# Reviewing a nanobody designed against Devosia VapC

The starting design was a 119-residue nanobody (VHH) directed at the ribonuclease VapC from Devosia.

Target sequence: MIALDTNVLARLLVGDDEKQARAAQHLIAQHDSTDPIFVGREVIIELVWLLTARYEYPVDAVRAALDGLFMSANLAIEDEEMIKAAVYLAERTGADIADAIISAIAAQEGCAKIMTFDKDAAKRISGMELLA

Starting nanobody: QVQLVESGGGLVQAGGSLRLSCAASGIISSINIMGWYRQAPGKERELVAGIIINMGITYYADSVKGRFTISRDNAKNTVYLQMNSLKPEDTAVYYCAAIVYRDEVTEYWGQGTQVTVSS

Modelled complex:
Amino acid sequence: MIALDTNVLARLLVGDDEKQARAAQHLIAQHDSTDPIFVGREVIIELVWLLTARYEYPVDAVRAALDGLFMSANLAIEDEEMIKAAVYLAERTGADIADAIISAIAAQEGCAKIMTFDKDAAKRISGMELLA
Amino acid sequence: QVQLVESGGGLVQAGGSLRLSCAASGIISSINIMGWYRQAPGKERELVAGIIINMGITYYADSVKGRFTISRDNAKNTVYLQMNSLKPEDTAVYYCAAIVYRDEVTEYWGQGTQVTVSS
């Protein structure tokens, strides 16, 4: 089983390098649900940041891109159900998608709370508490 | 440079339908996102729907999900917005937008087309 780096997913989604986008598409097409390509949860978090900060995707486009990845039988995404739940929670609360995923990971590890200096994150994510 | 031309706006009764079109021309090979935004008098411009061109992935504002459908004609570089079950609150100027990635992010906007939904 092989894995993808974040930049391969970005080229596939954004297509800002036509040659690399075609290479990414070709690689993924060589796999199916019986031999899927691994995508780590850290890659998903980096991808969210990359699409948001570098490519300035609106949040709805980032969510749609992630949903597209979740629906792919060719990809095996680490902790997919937890990540889906975090993305859904971010949508309903208006919270940052990456913060929601970070919170979900901490909860999975049994953490009681996450301390943050980010007032908006503390307000929108019940597991996050402002460090005063 | 990218040019965007909207068409299809007009006056329609509540519950009715309209189809908006946006044709892109110029240097269009670098367009990553095309979409529709709207602005009602006295309000901020808001997202209606968009499409990530390279993957054909569509997305919608909550207020229009299930009623509006964005689609693309790849051969003509045209995106459509099928608007069904229109409500008076859908009344706005609708703008087509394209986001281009080259050295930096560039946004292109059409001139807008008026949609008016009477009760």

Numbering runs sequentially along each chain, not by an antibody scheme. All structures and binding changes described here were computed, and none was observed in an experiment.

CDR2 supplied much of the starting interface. Its Asn54 hydrogen-bonded to the backbone of target Leu12, with Met55 lying against target Leu12 and Leu13. The binder's Ile52, Ile57 and Tyr59 covered the target stretch from Tyr57 to Ala64. CDR1 Ile33 also met target Tyr57, while CDR3 Tyr101 and Val105 flanked target Tyr55. In the framework, Leu47 touched target Asp60, and Lys65 formed a salt bridge with target Glu91.

## 1. N54R/V105F

Predicted binding was greatly reduced by N54R/V105F. Binder Asn54 had bonded to the target's Leu12 backbone and rested on Val14 and Gly15, while binder Val105 had lain against target Tyr55 and Glu56. Both replacements were bulkier, and one added a charge. The candidate had no reliable pose, so neither change could be singled out.

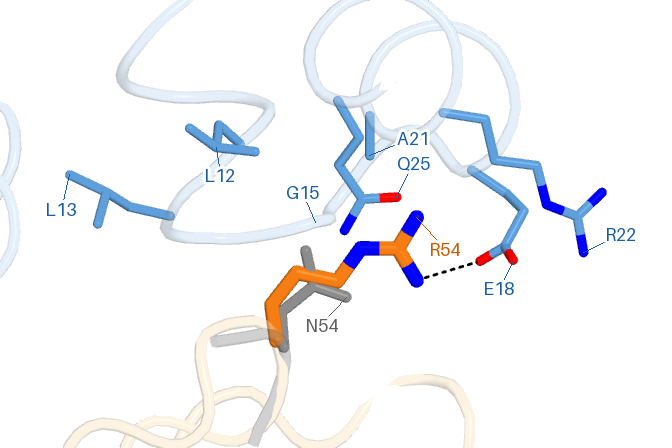
N54R near target Leu12, Gly15, Ala21 and Gln25, with the old side chain gray, the new one orange and target residues blue. Here and below, any dashes link polar atoms that lie close in one sampled model; the text counts only contacts that most of the models share.

## 2. N54A/V105I

With N54A/V105I, the nanobody was predicted to bind far more weakly than the starting design. Alanine has no side-chain group to bond with target Leu12, and isoleucine added a carbon beside target Tyr55 and Glu56. Either could have mattered, but the placement was too uncertain to show new contacts.

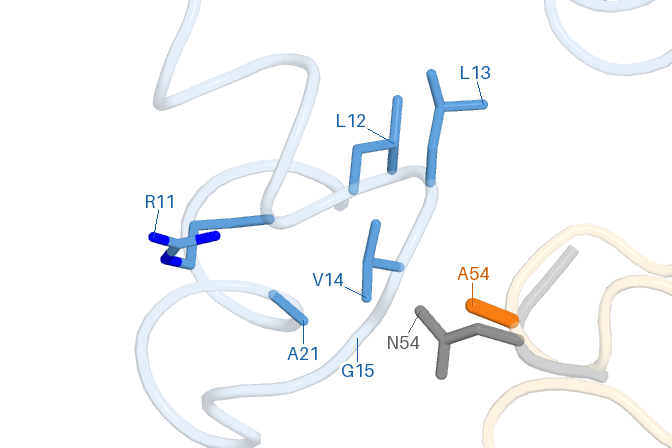
N54A beside target Leu12, Val14 and Gly15.

## 3. I52F/N54L

The predicted effect of I52F/N54L was strongly negative. Binder Ile52 had fitted against target Tyr57 and Ala61. This candidate put a rigid ring there and removed the polar amide at binder position 54, making CDR2 more hydrophobic. No dependable binding arrangement emerged.

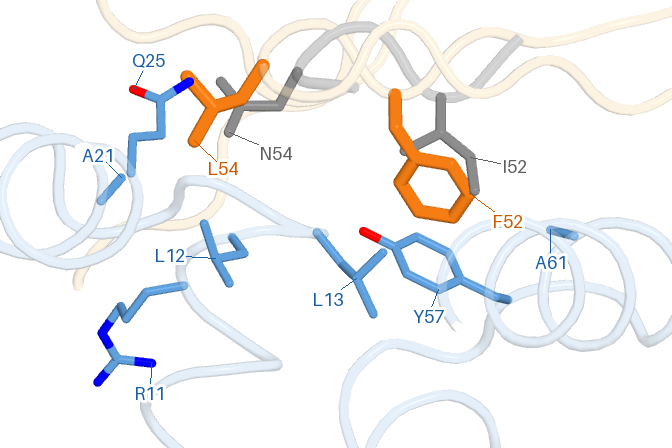
I52F/N54L with target Leu12, Leu13, Tyr57 and Ala61.

## 4. T58S

T58S was expected to reduce affinity. CDR2 Thr58 had only grazed target Ala64, and serine keeps the hydroxyl while dropping a methyl group. So marginal a contact did not explain why the pose became uncertain. Threonine favors extended strands, so it may have supported the binder's own shape.

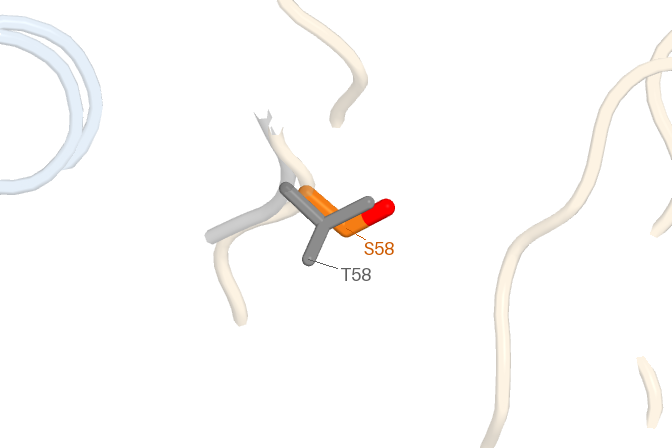
T58S, with no target residue near enough to be drawn.

## 5. N54L

On its own, N54L sharply reduced predicted binding. Leucine is about the size of asparagine but cannot form its side-chain hydrogen bond to the backbone of target Leu12. The complex could not be modelled with confidence, suggesting that leucine gave up an anchor without supplying enough packing in exchange.

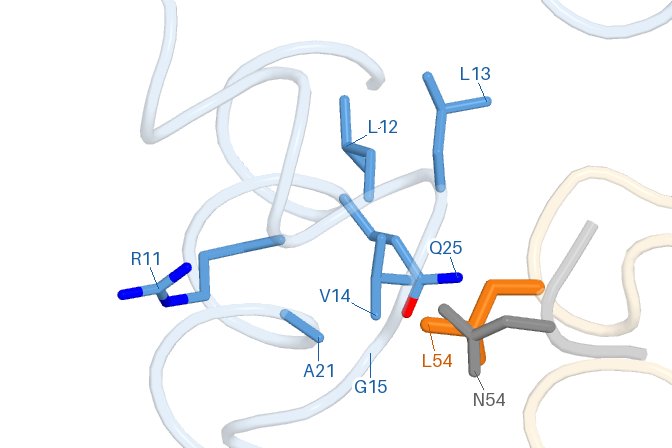
N54L near target Leu12, Val14, Gly15 and Ala21.

## 6. N32L/I57L

The N32L/I57L candidate was far inferior to the running best by the score. CDR1 Asn32 had brushed target Val14 and Tyr57, and CDR2 Ile57 had rested on target Ala64. One change removed a polar group at the edge of the site, and the other moved a side-chain branch. Without a credible pose, their effects could not be separated.

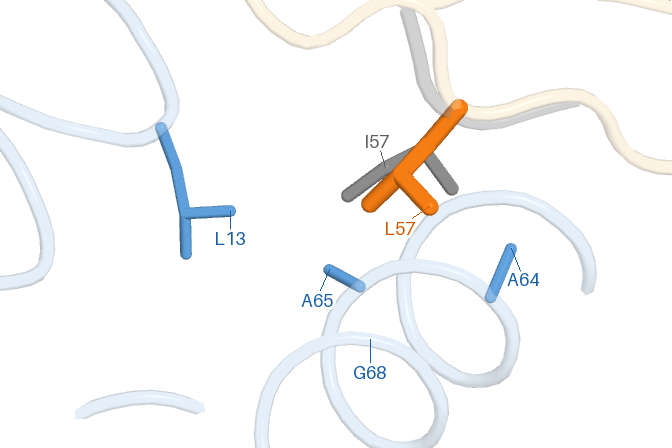
I57L near target Leu13, Ala64 and Ala65, with the variant superimposed on the earlier design's pose.

## 7. T58I/Y59R

T58I/Y59R was predicted to weaken binding severely. Binder Thr58 had been peripheral, but its neighbor Tyr59 had spread across target Pro58, Asp60, Ala61 and Ala64. Arginine might in principle pair with Asp60, yet no settled pose was found. Losing a flat ring over this largely nonpolar patch was a plausible cause, although Tyr59 was not changed alone.

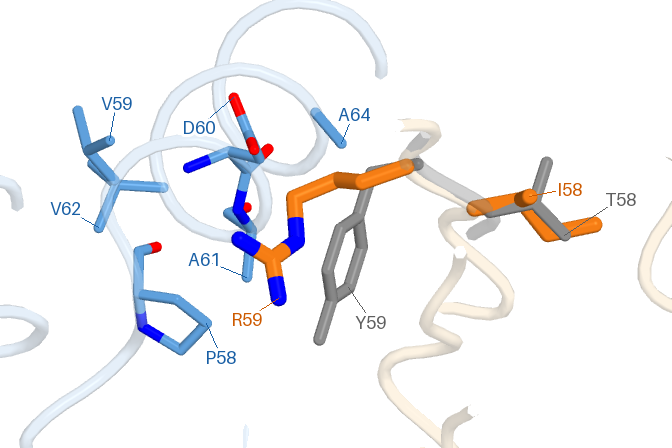
T58I/Y59R overlaid on the earlier design's pose, near target Pro58, Asp60, Ala61 and Ala64.

## 8. I52F

Predicted binding fell steeply with I52F alone. The candidate could not be placed reliably on the target. The space beside target Tyr57 and Ala61 probably suited a compact, branched side chain better than a phenyl ring. Each half of the third candidate had now proved unfavorable by itself.

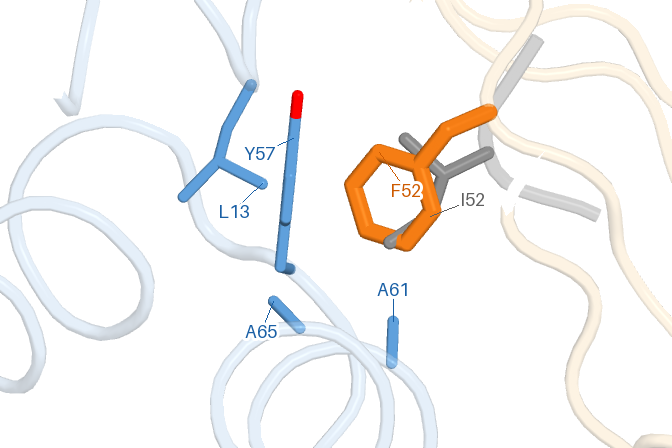
I52F among target Leu13, Tyr57, Ala61 and Ala65.

## 9. V105A

V105A improved predicted binding and became the running best. In CDR3, alanine touched target Tyr55 and Glu56 just as valine had, so the contacts did not account for the gain. A smaller side chain may have let the loop settle more comfortably, which would fit the poor showing of the pairs containing Phe105 or Ile105.

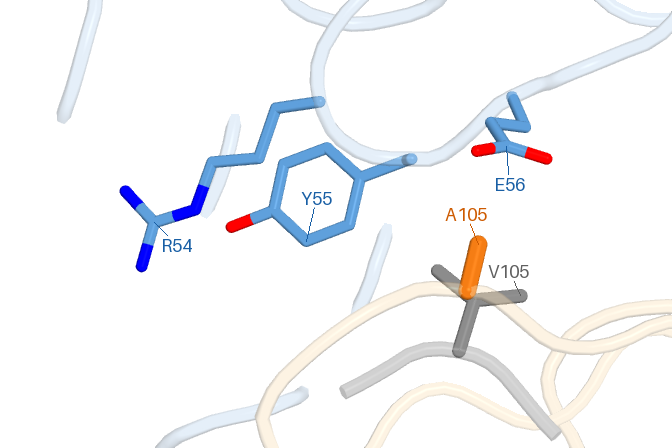
V105A beside target Arg54, Tyr55 and Glu56.

## 10. N32R/E107D

Added to the Ala105 design, N32R/E107D had a negative predicted effect. In that running best, binder Asn32 had hydrogen-bonded to target Tyr57, whereas CDR3 Glu107 had no persistent target contact. The candidate lengthened the first side chain and shortened the second. Its pose was unresolved, leaving the responsible change unknown.

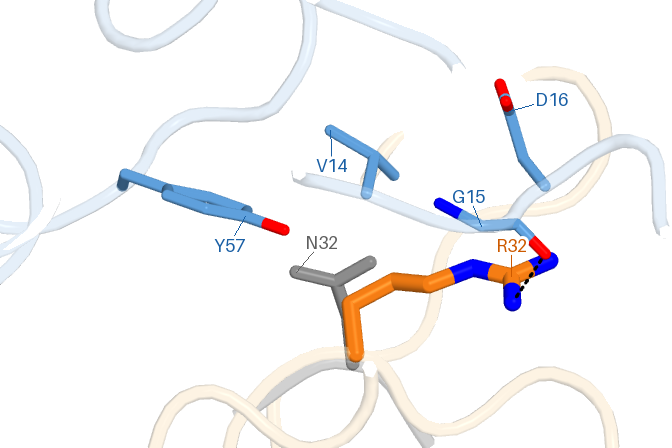
N32R near target Val14, Gly15, Asp16 and Tyr57.

## 11. N32R/N54F

N32R/N54F was predicted to bind more tightly, and both changes joined Ala105 in the running best. Binder Arg32 traded the hydrogen bond with target Tyr57 for one to the backbone of Gly15, and lay along Val14, Asp16 and Tyr57. Its positive charge plausibly suited the acidic Asp16.

Binder Phe54 gave up the bond to target Leu12 but packed against Leu12 and Gly15 and reached Ala21 and Gln25. That hydrogen bond was therefore dispensable here, perhaps because a broad ring could cover surface that leucine could not. The gain belonged to the pair, since neither change was tested alone.

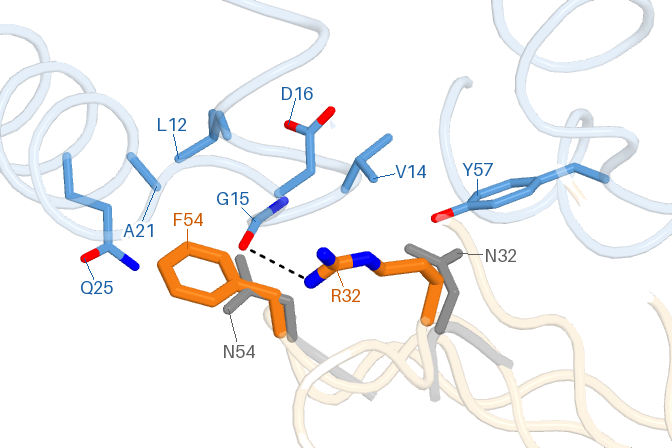
N32R/N54F with target Leu12, Gly15, Asp16, Ala21, Gln25 and Tyr57.

## 12. I99L/R102D

I99L/R102D was expected to enhance affinity greatly, and it was carried forward as the running best. Binder Ile99 had touched target Pro58, whereas Leu99 sat against Tyr57, an aromatic surface well suited to an aliphatic side chain. Neither Arg102 nor Asp102 in CDR3 held a lasting target contact, and binder Met55 lost touch with target Leu13.

These modest shifts did not fully explain so large a gain. The charge reversal might have acted through loop shape or longer-range electrostatics, but its share was unknown.

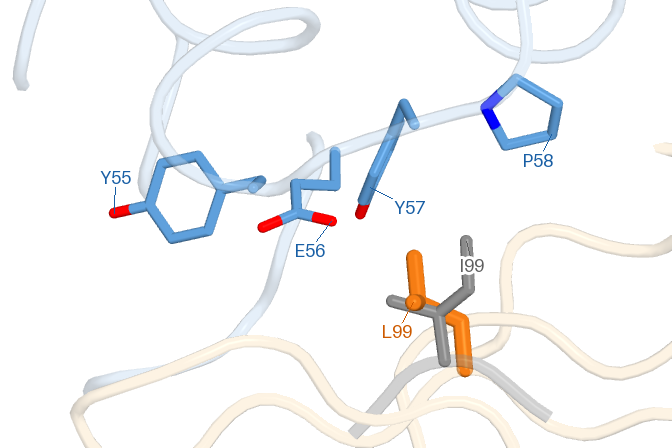
I99L beside target Tyr57 and Pro58.

## 13. Y101L/A105I

Against the new running best, Y101L/A105I was far inferior by the score. Binder Tyr101 had lain against target Arg54 and Tyr55, and leucine kept only Tyr55. Binder Ile105 touched target Tyr55 as well as the Glu56 that alanine had reached. Elsewhere, binder Arg32 lost its hydrogen bond to target Gly15. Removing the ring, enlarging position 105, or both may have shifted the binder enough to disturb CDR1.

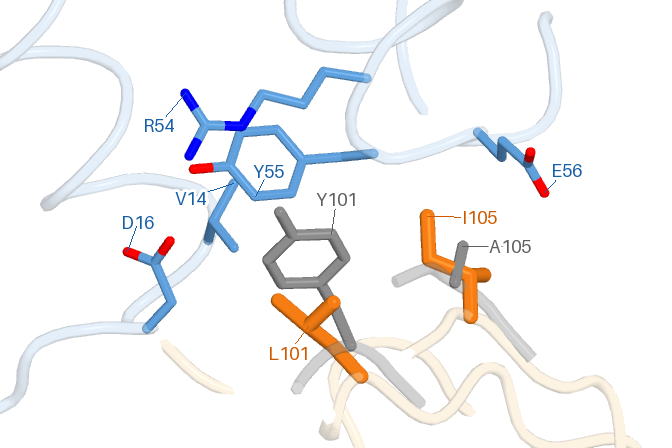
Y101L/A105I near target Arg54, Tyr55 and Glu56.

## 14. R32K/F54N

R32K/F54N produced a large drop in predicted binding. Binder Lys32 kept arginine's contacts with target Val14 and Asp16, retained the Gly15 hydrogen bond and added Tyr57. Binder Asn54 recovered its original bond to target Leu12 and its Val14 contact but no longer reached Ala21 or Gln25. Binder Met55 regained target Leu13. The restored contacts did not compensate, which suggested that the ring's coverage mattered, though lysine could also have contributed.

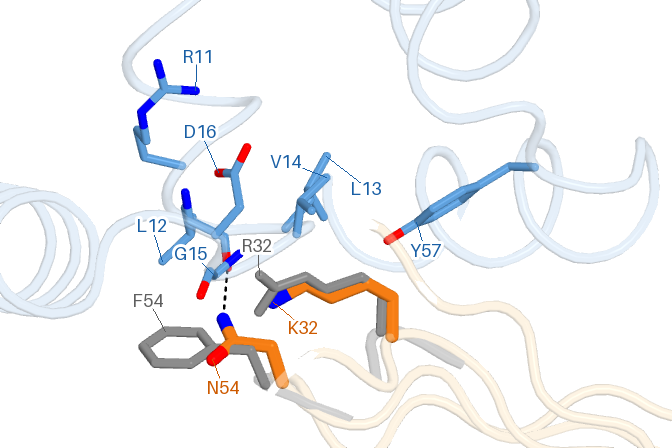
R32K/F54N with target Leu12, Val14, Gly15, Asp16 and Tyr57.

## 15. R32K/I33V

The R32K/I33V candidate was predicted to bind much more weakly than the running best. This time binder Lys32 touched target Val14 and Tyr57 but lost Asp16 and the Gly15 hydrogen bond. Binder Val33 kept target Tyr57 and added Ala61, while binder Phe54 and Met55 picked up target Val14 and Leu13, respectively. Both lysine candidates fared poorly, hinting that arginine's broader guanidinium group suited this loop better, but each carried a second change.

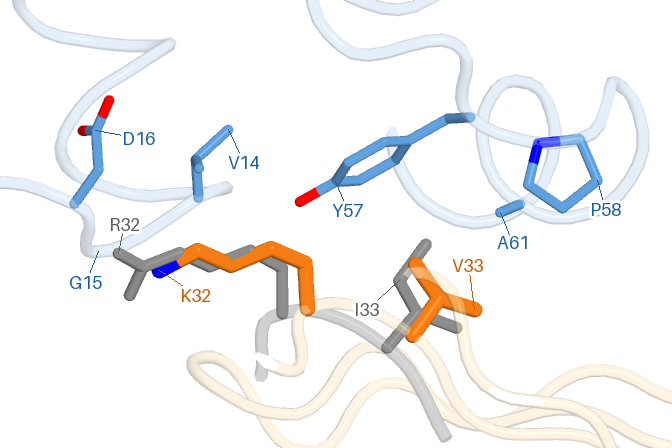
R32K/I33V near target Val14, Gly15, Asp16, Tyr57 and Ala61.

## The best design and what the target favors

The best design was candidate 12, carrying N32R/N54F/I99L/R102D/V105A. Its predicted binding was greatly improved over the start, and its interface was modelled with confidence.

Final nanobody: QVQLVESGGGLVQAGGSLRLSCAASGIISSIRIMGWYRQAPGKERELVAGIIIFMGITYYADSVKGRFTISRDNAKNTVYLQMNSLKPEDTAVYYCAALVYDDEATEYWGQGTQVTVSS

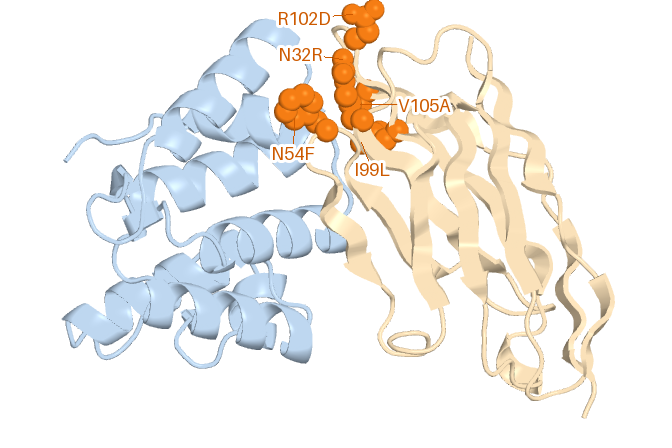
The whole final complex, with the target pale blue, the binder pale orange and side chains differing from the start as orange spheres.

The predictions favored a mostly nonpolar interface with a polar anchor at the target's Val14 to Asp16 turn. There they preferred binder Arg32, bonded to the Gly15 backbone, together with Phe54 spanning target Leu12, Gly15, Ala21 and Gln25. Binder Met55 added cover on target Leu12.

Around target Tyr57, the favored design used aliphatic Ile33 and Leu99. Along the target helix from Asp60 to Ala65, it used compact Ile52 and Ile57 and the flat ring of Tyr59. In CDR3, it had aromatic Tyr101 against target Arg54 and Tyr55, and small Ala105 against Glu56. Binder Asp102 arrived with Leu99 and had no clear role of its own. Framework Asp62 remained close to the like-charged target Glu91, a possible repulsion that went untested.

The clearest changes to avoid were the binder's I52F, N54L and T58S, each unfavorable alone. With less certainty, because they came in pairs, the predictions also disfavored lysine at binder position 32, bulky side chains at 105, and loss of the rings at 54, 59 or 101.